# Fitting a minibinder to an acyl-CoA ligase

A phenylalanine projects from a helix near the end of the target chain, beside a hydrophobic strand and a scattering of arginines. The target is an exosortase A-associated acyl-CoA ligase (AMP-forming) from Betaproteobacteria, and the binder is a helical miniprotein of 92 residues.

Target sequence: MLLGRNADLISIAGKRSSLAYLDHQITAIPGVVDGAFFEPDAASPHGITRLCAFAVAPQLTGRQVLARLRQRVDPAFLPRPLFLVDALPRNSTGKLPRADLQALYESCRTTFRDASR

Starting binder: GDEEIEAALEWLFDPSIKDEEEAKFRFYWFYYNYLGPAGVSEEEKERILDIAAKRFKKVPKEELKKILKAAEEEGLEKGFKLFLKLLKKIKQ

Structure prediction before any mutation:
Amino acid sequence: MLLGRNADLISIAGKRSSLAYLDHQITAIPGVVDGAFFEPDAASPHGITRLCAFAVAPQLTGRQVLARLRQRVDPAFLPRPLFLVDALPRNSTGKLPRADLQALYESCRTTFRDASR
Amino acid sequence: GDEEIEAALEWLFDPSIKDEEEAKFRFYWFYYNYLGPAGVSEEEKERILDIAAKRFKKVPKEELKKILKAAEEEGLEKGFKLFLKLLKKIKQ
């Protein structure tokens, strides 16, 4: 019996995909060193959350990553938001614990919210 | 394409937004990714405003131009305050 597989499958606007497939697509973009899609907790006090993504891409802008990702995935799965980050919080086995991704998501949101200071 | 921009605008103007902090985050993110200075032509900005005005019938294009101009010339905080005013008007 395989456990933990529910978080890998997603459906948006009647279209189906998986986090593994989407992760592969973003990391296949030349210039993207690492990447991951993430579904934030639906119990956010801020409203309905959307599929988001992180990318490590030292030579690209977020707009450039989005534009290239558009060529690889259905528009329904384009992340809103996508964040450029210095590194993903991979553990010693290369996995991305959900709690660490959620913390990264909140940190990135704060950075954009405070950018005008 | 237009489908991507429409989806991003629907996210930006989403009536499910419950607080100012989420509205601010979405406004700043949309600006940095679709309207910011990194190679976005004035023609592309105009096209994005046209799509927004067509999709959201209660949103006059001149209001959107004022918001964008404020964000560019007076800072994102000022643009956001005008954007927030617009969001509240649309909900009424």

All structures and binding outcomes here are computer predictions, not measurements.

## The first helix and its partner

What happens if the binder takes W11F in its first helix and K24R in its second? The variant ranks far lower than the start. Originally W11 rests on target R50, R80 and P81, while K24 grazes target R113. The edited binder cannot be placed reliably, so neither edit can be singled out, and both are dropped.

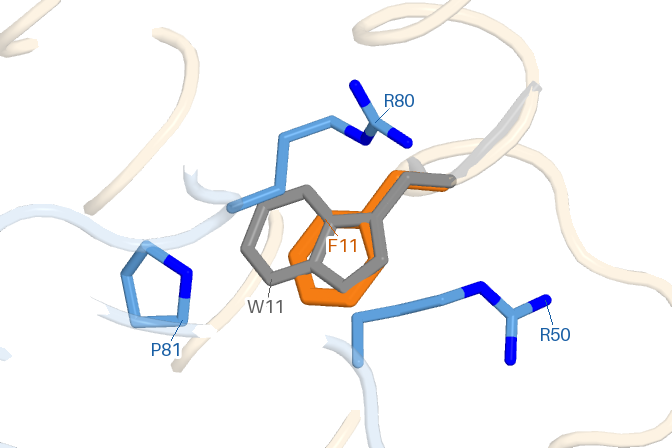
W11F overlaid on the earlier pose near target R50, R80 and P81, with the old side chain gray, the new one orange and target residues blue. Dashes in these pictures mark polar contacts in a single prediction; the text goes by what most predictions agree on, which may be fewer bonds.

And if W11F is paired with Y34F, in the second helix? This combination is predicted to improve binding. The smaller F11 keeps target R80 and P81 but leaves R50. Position 34 trades a backbone hydrogen bond to target R63 for packing against R63 and L66, which may suit a ring without a hydroxyl. Binder E10 also gains a salt bridge to target R80. The credit cannot be divided, and both edits enter the running best.

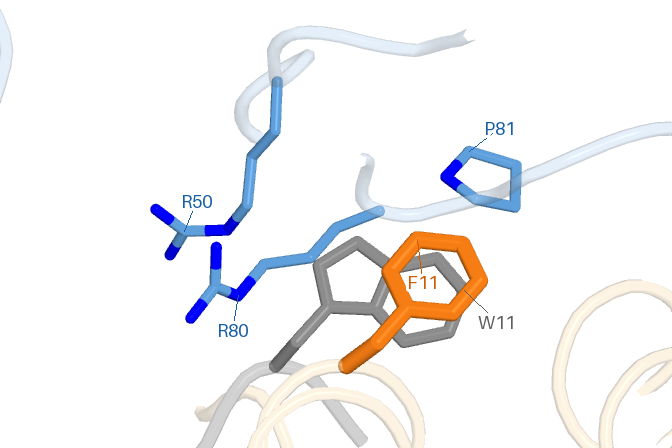
W11F beside target R50, R80 and P81.

## The loop and the flanking helices

Does K18M, which removes a charge from the loop between these helices, make a difference? The modelled interaction is about as strong as before. K18 lies against target H46, and their backbones share a hydrogen bond. Methionine loses that bond but touches both H46 and G47, perhaps in compensation. The running best keeps lysine.

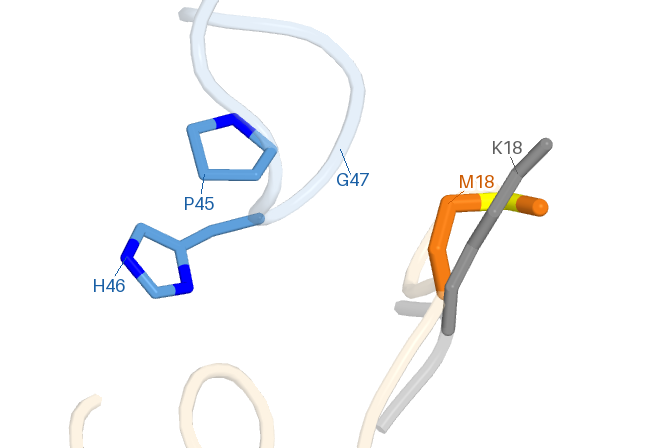
K18M beside target P45, H46 and G47.

How about a ring at the same position, K18H? It ranks lower and is set aside. Histidine still meets target H46, but without the backbone hydrogen bond. A short, stiff side chain may adapt to this target loop less readily than a flexible one.

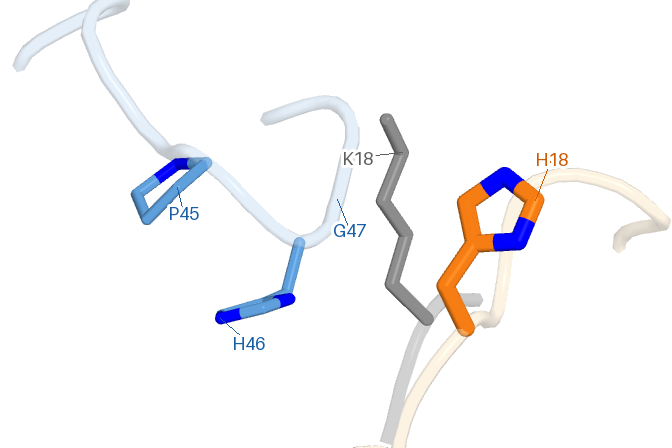
K18H near target P45, H46 and G47.

What does E4F do at the start of the first helix? It is predicted to impair binding. E4 sits against target L66 and A67 and forms a salt bridge with R70. Phenylalanine touches all of these but cannot pair with the arginine's charge, which probably explains the loss. E4 stays.

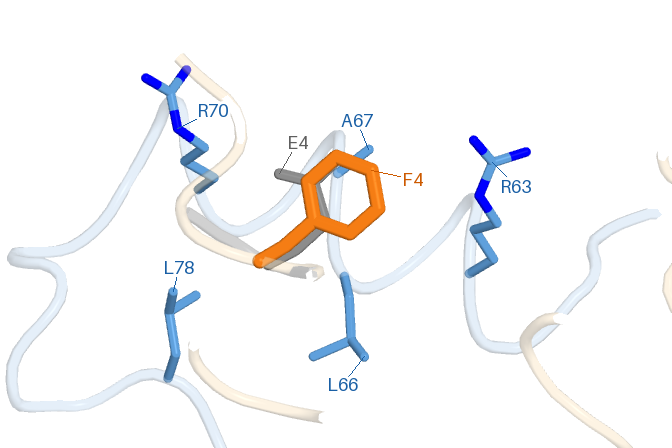
E4F among target R63, L66, A67, R70 and L78.

Suppose the second helix takes F25Y and W29V together: what follows? The modelled interaction gets much weaker, with no dependable pose. In the running best, F25 and W29 both cover target P81, F83 and F112, and W29 hydrogen-bonds to the backbone of target L82. Valine's side chain offers neither that reach nor that bond, though the new hydroxyl at 25 could also matter. Neither edit is kept.

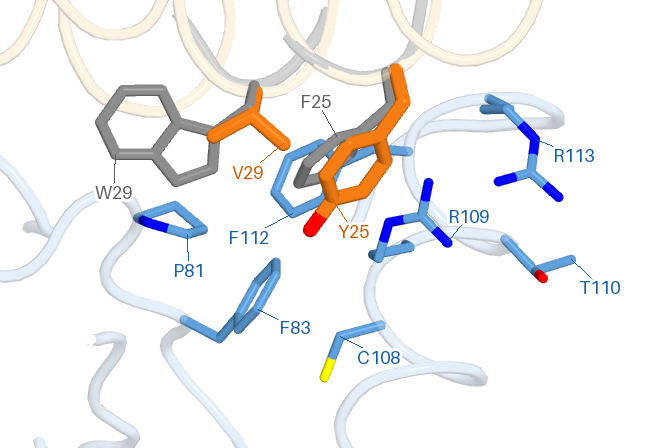
The F25Y, W29V variant overlaid on the earlier pose near target P81, F83, R109, F112 and R113.

Back in the loop, what comes of reversing the charge with K18E? The ranking hardly moves, so the running best stands. Glutamate loses the backbone bond and only brushes target H46. New hydrogen bonds elsewhere may offset this, joining binder A7's backbone to target R80 and binder R26 to the backbone of target I48.

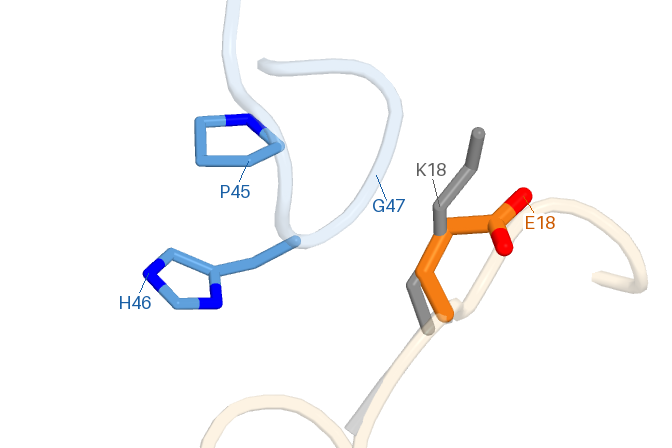
K18E beside target P45, H46 and G47.

Where would you place K18Y? It is predicted to diminish binding and is discarded. Tyrosine gives up target H46 for a glancing touch on P45, and binder S16 loses its hydrogen bond to the backbone of target I48. Across the edits at 18, rings seem more troublesome than a change of charge.

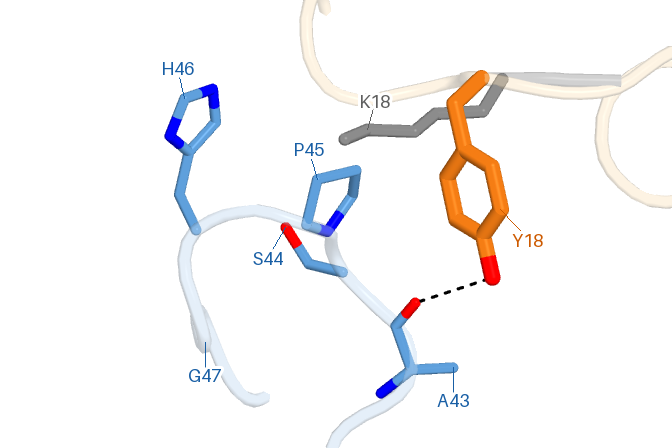
K18Y along the target stretch from A43 to G47.

## The face of the second helix

What if F25M and Y32D replace two aromatic residues at once? The variant ranks far lower and is dropped. Both original rings lie against target F112, and without them no convincing complex emerges. Lost ring packing and a carboxylate beside a nonpolar surface are both plausible causes.

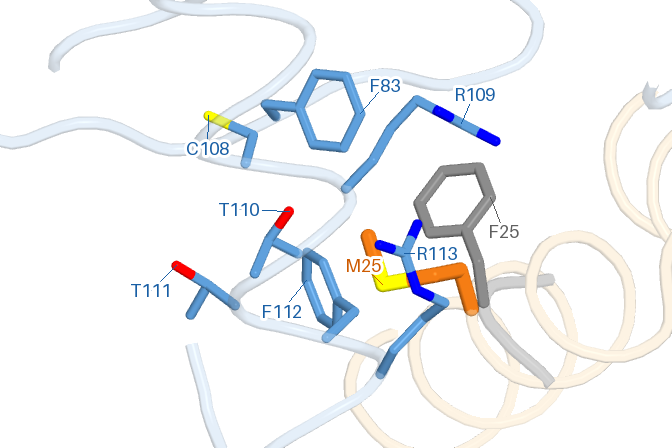
F25M overlaid on the earlier pose near target F83, R109, F112 and R113.

How does a larger ring, Y32W, fare alone? It is predicted to impair binding severely. Y32 leans on target F112, whereas the tryptophan variant finds no settled position. The bulkier indole may simply not fit, and tyrosine remains.

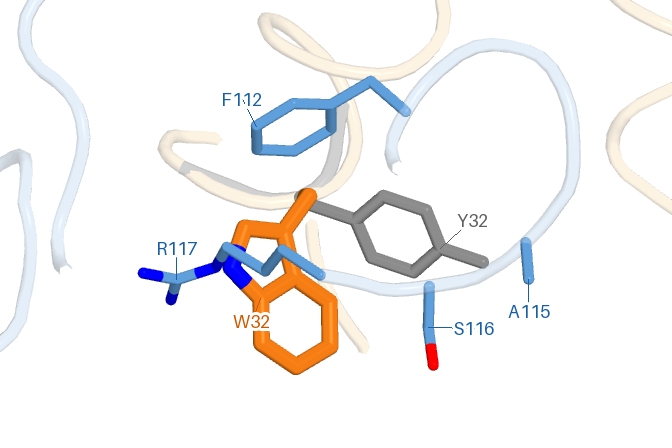
Y32W overlaid on the earlier pose near target F112, A115, S116 and R117.

And a smaller ring one turn away, W29F? The modelled interaction becomes far weaker, and the binder's placement is uncertain. W29 spans target L66, P81, F83 and F112 while bonding to the L82 backbone. Phenylalanine covers less surface and has no ring NH to donate, so either loss could be responsible. W29 is retained.

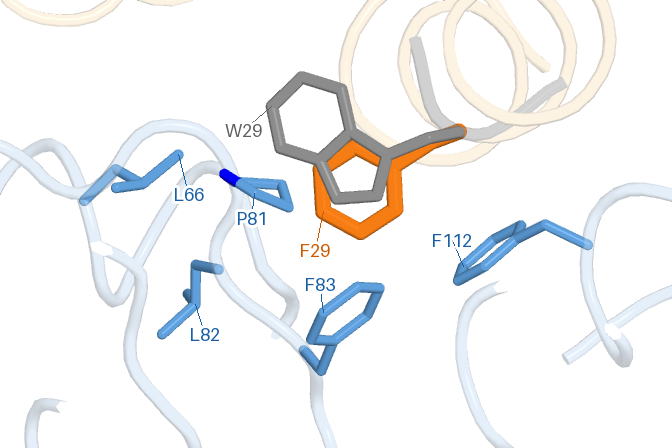
W29F overlaid on the earlier pose among target L66, P81, L82, F83 and F112.

What do you expect from D19Y in the loop combined with Y32M? The pair ranks far lower and is not kept. D19 hydrogen-bonds to target H46, and Y32 contacts target F112. The edits remove a small polar partner and a flat ring, but with no trustworthy pose their effects remain unresolved.

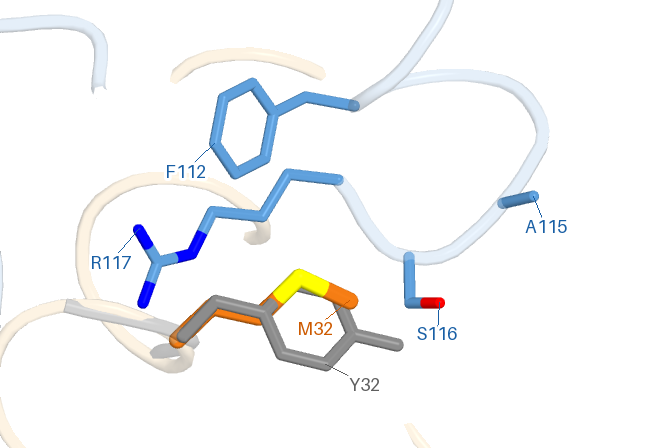
Y32M overlaid on the earlier pose near target F112, A115, S116 and R117.

What about Y28N, which exchanges a ring for a small amide? It is predicted to boost binding greatly and joins the running best. Y28 presses on target F112 and R113, whereas N28 hydrogen-bonds to the F112 backbone. A short polar side chain apparently suits this spot better. The surroundings shift too: binder L76 gains contact with target S116, while F25 leaves target P81 and K24 loses a hydrogen bond to the backbone of target R113.

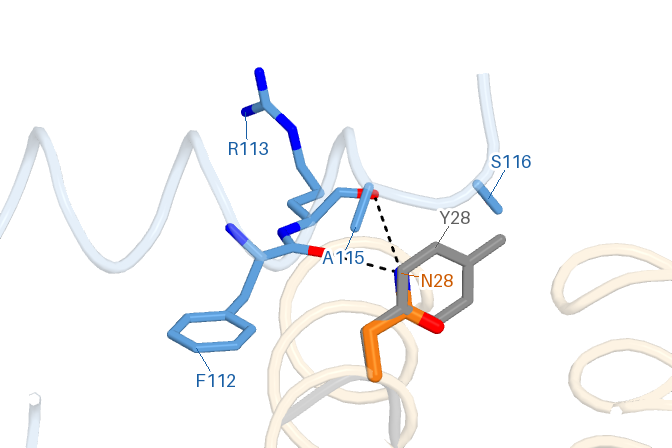
Y28N beside target F112, R113, A115 and S116.

## Around the second helix

With N28 in place, what does K24R do? Predicted binding is essentially unchanged, and the edit is not adopted. K24 only skims the target, while R24 reaches target R113 and hydrogen-bonds to S116. It also nears the positive charge of target R117, which may cancel the gain. Since F11 is present here too, the earlier result for W11F with K24R remains unexplained.

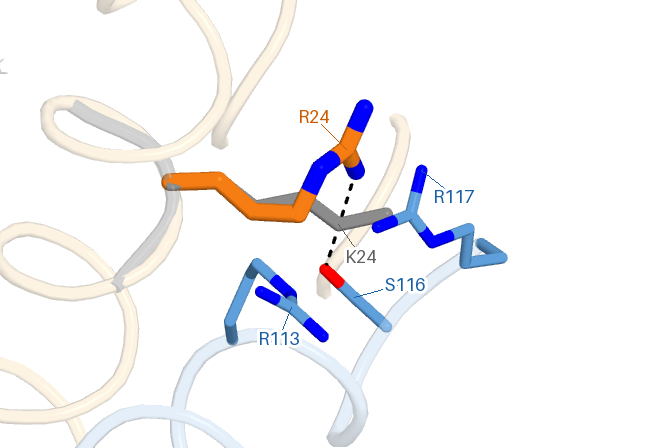
K24R near target R113, S116 and R117.

How do F11M and F25E fare together? They are predicted to diminish binding sharply, leaving no reliable pose, and both are dropped. F11 covers target R80 and P81, and F25 lies among target F83, R109, F112 and R113. Glutamate might suit the arginines but would probably be costly to bury against the rings. The edit at 11 may contribute as well.

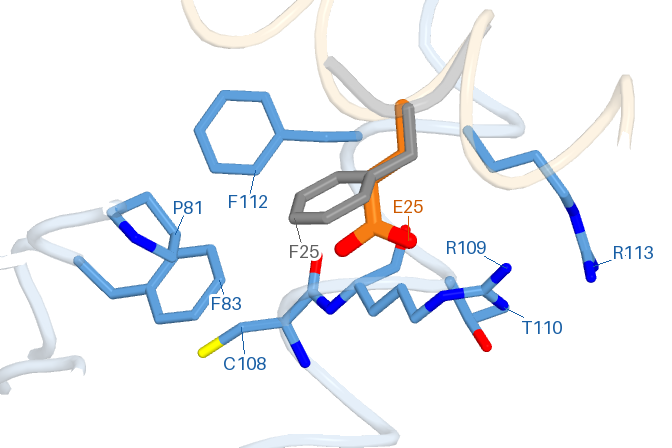
F25E overlaid on the earlier pose near target F83, R109, F112 and R113.

Does extra bulk from L35W change anything? The variant ranks about level with the running best, which keeps leucine. Neither side chain makes lasting contact with the target. Elsewhere, binder L76 picks up target A115 while binder E44 loses its packing on target R63.

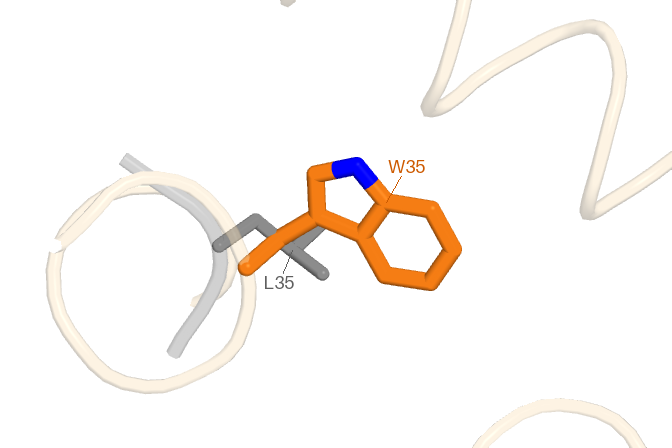
L35W, with no target residue close enough to be drawn.

What happens with E22Q in the second helix and L76M in the fifth? The modelled interaction gets much weaker, and neither edit is carried forward. E22 touches target H46 and forms a salt bridge with R109, while L76 rests on target S116. Neutralizing that bridge is a plausible cause, but the variant has no clear pose and L76M cannot be excluded.

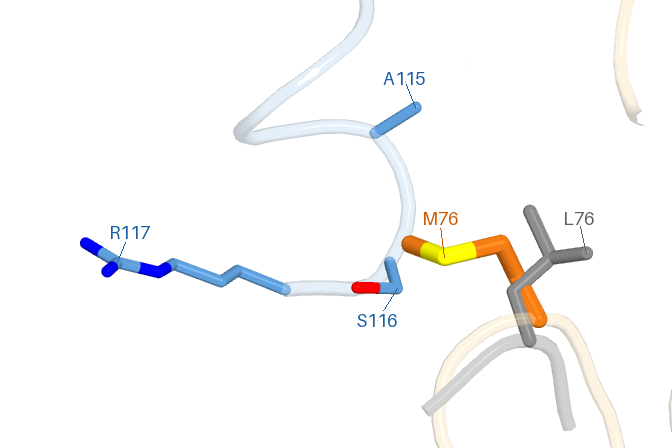
L76M overlaid on the earlier pose near target A115, S116 and R117.

## The whole interface

The best design overall carries W11F, Y28N and Y34F. It ranks far higher than the start, and its interface is predicted with confidence.

Final binder: GDEEIEAALEFLFDPSIKDEEEAKFRFNWFYYNFLGPAGVSEEEKERILDIAAKRFKKVPKEELKKILKAAEEEGLEKGFKLFLKLLKKIKQ

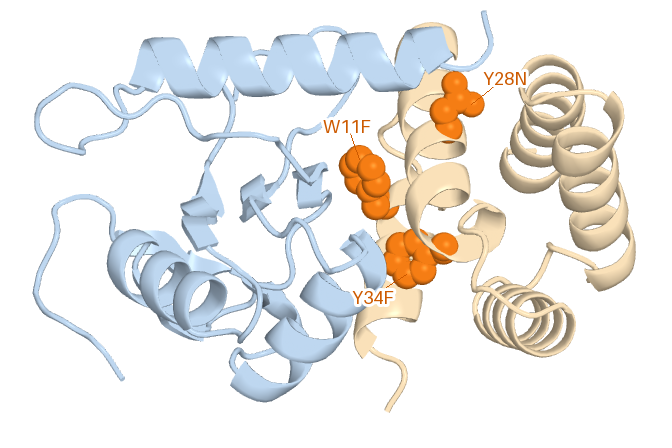
The final complex, with the target pale blue, the binder pale orange and side chains that differ from the start as orange spheres.

So what does this target want from a binder? The predictions favor an aromatic core of F25, W29 and Y32 over the patch formed by target P81, F83 and F112. Single edits support tryptophan over phenylalanine at 29 and tyrosine over tryptophan at 32, whereas the case for F25 rests on its contacts and on paired edits. Beside this core, position 28 does much better with a small amide that reaches the target's backbone. Phenylalanines at 11 and 34 are favored as a pair.

Around the core, the modelled interface matches acidic binder residues to target arginines: E4 to R70, E10 to R80, D14 to R50 and E22 to R109. Only E4 is tested alone. The predictions argue against trading its charge for a ring, placing rings at loop position 18, or resizing the aromatics at 29 and 32.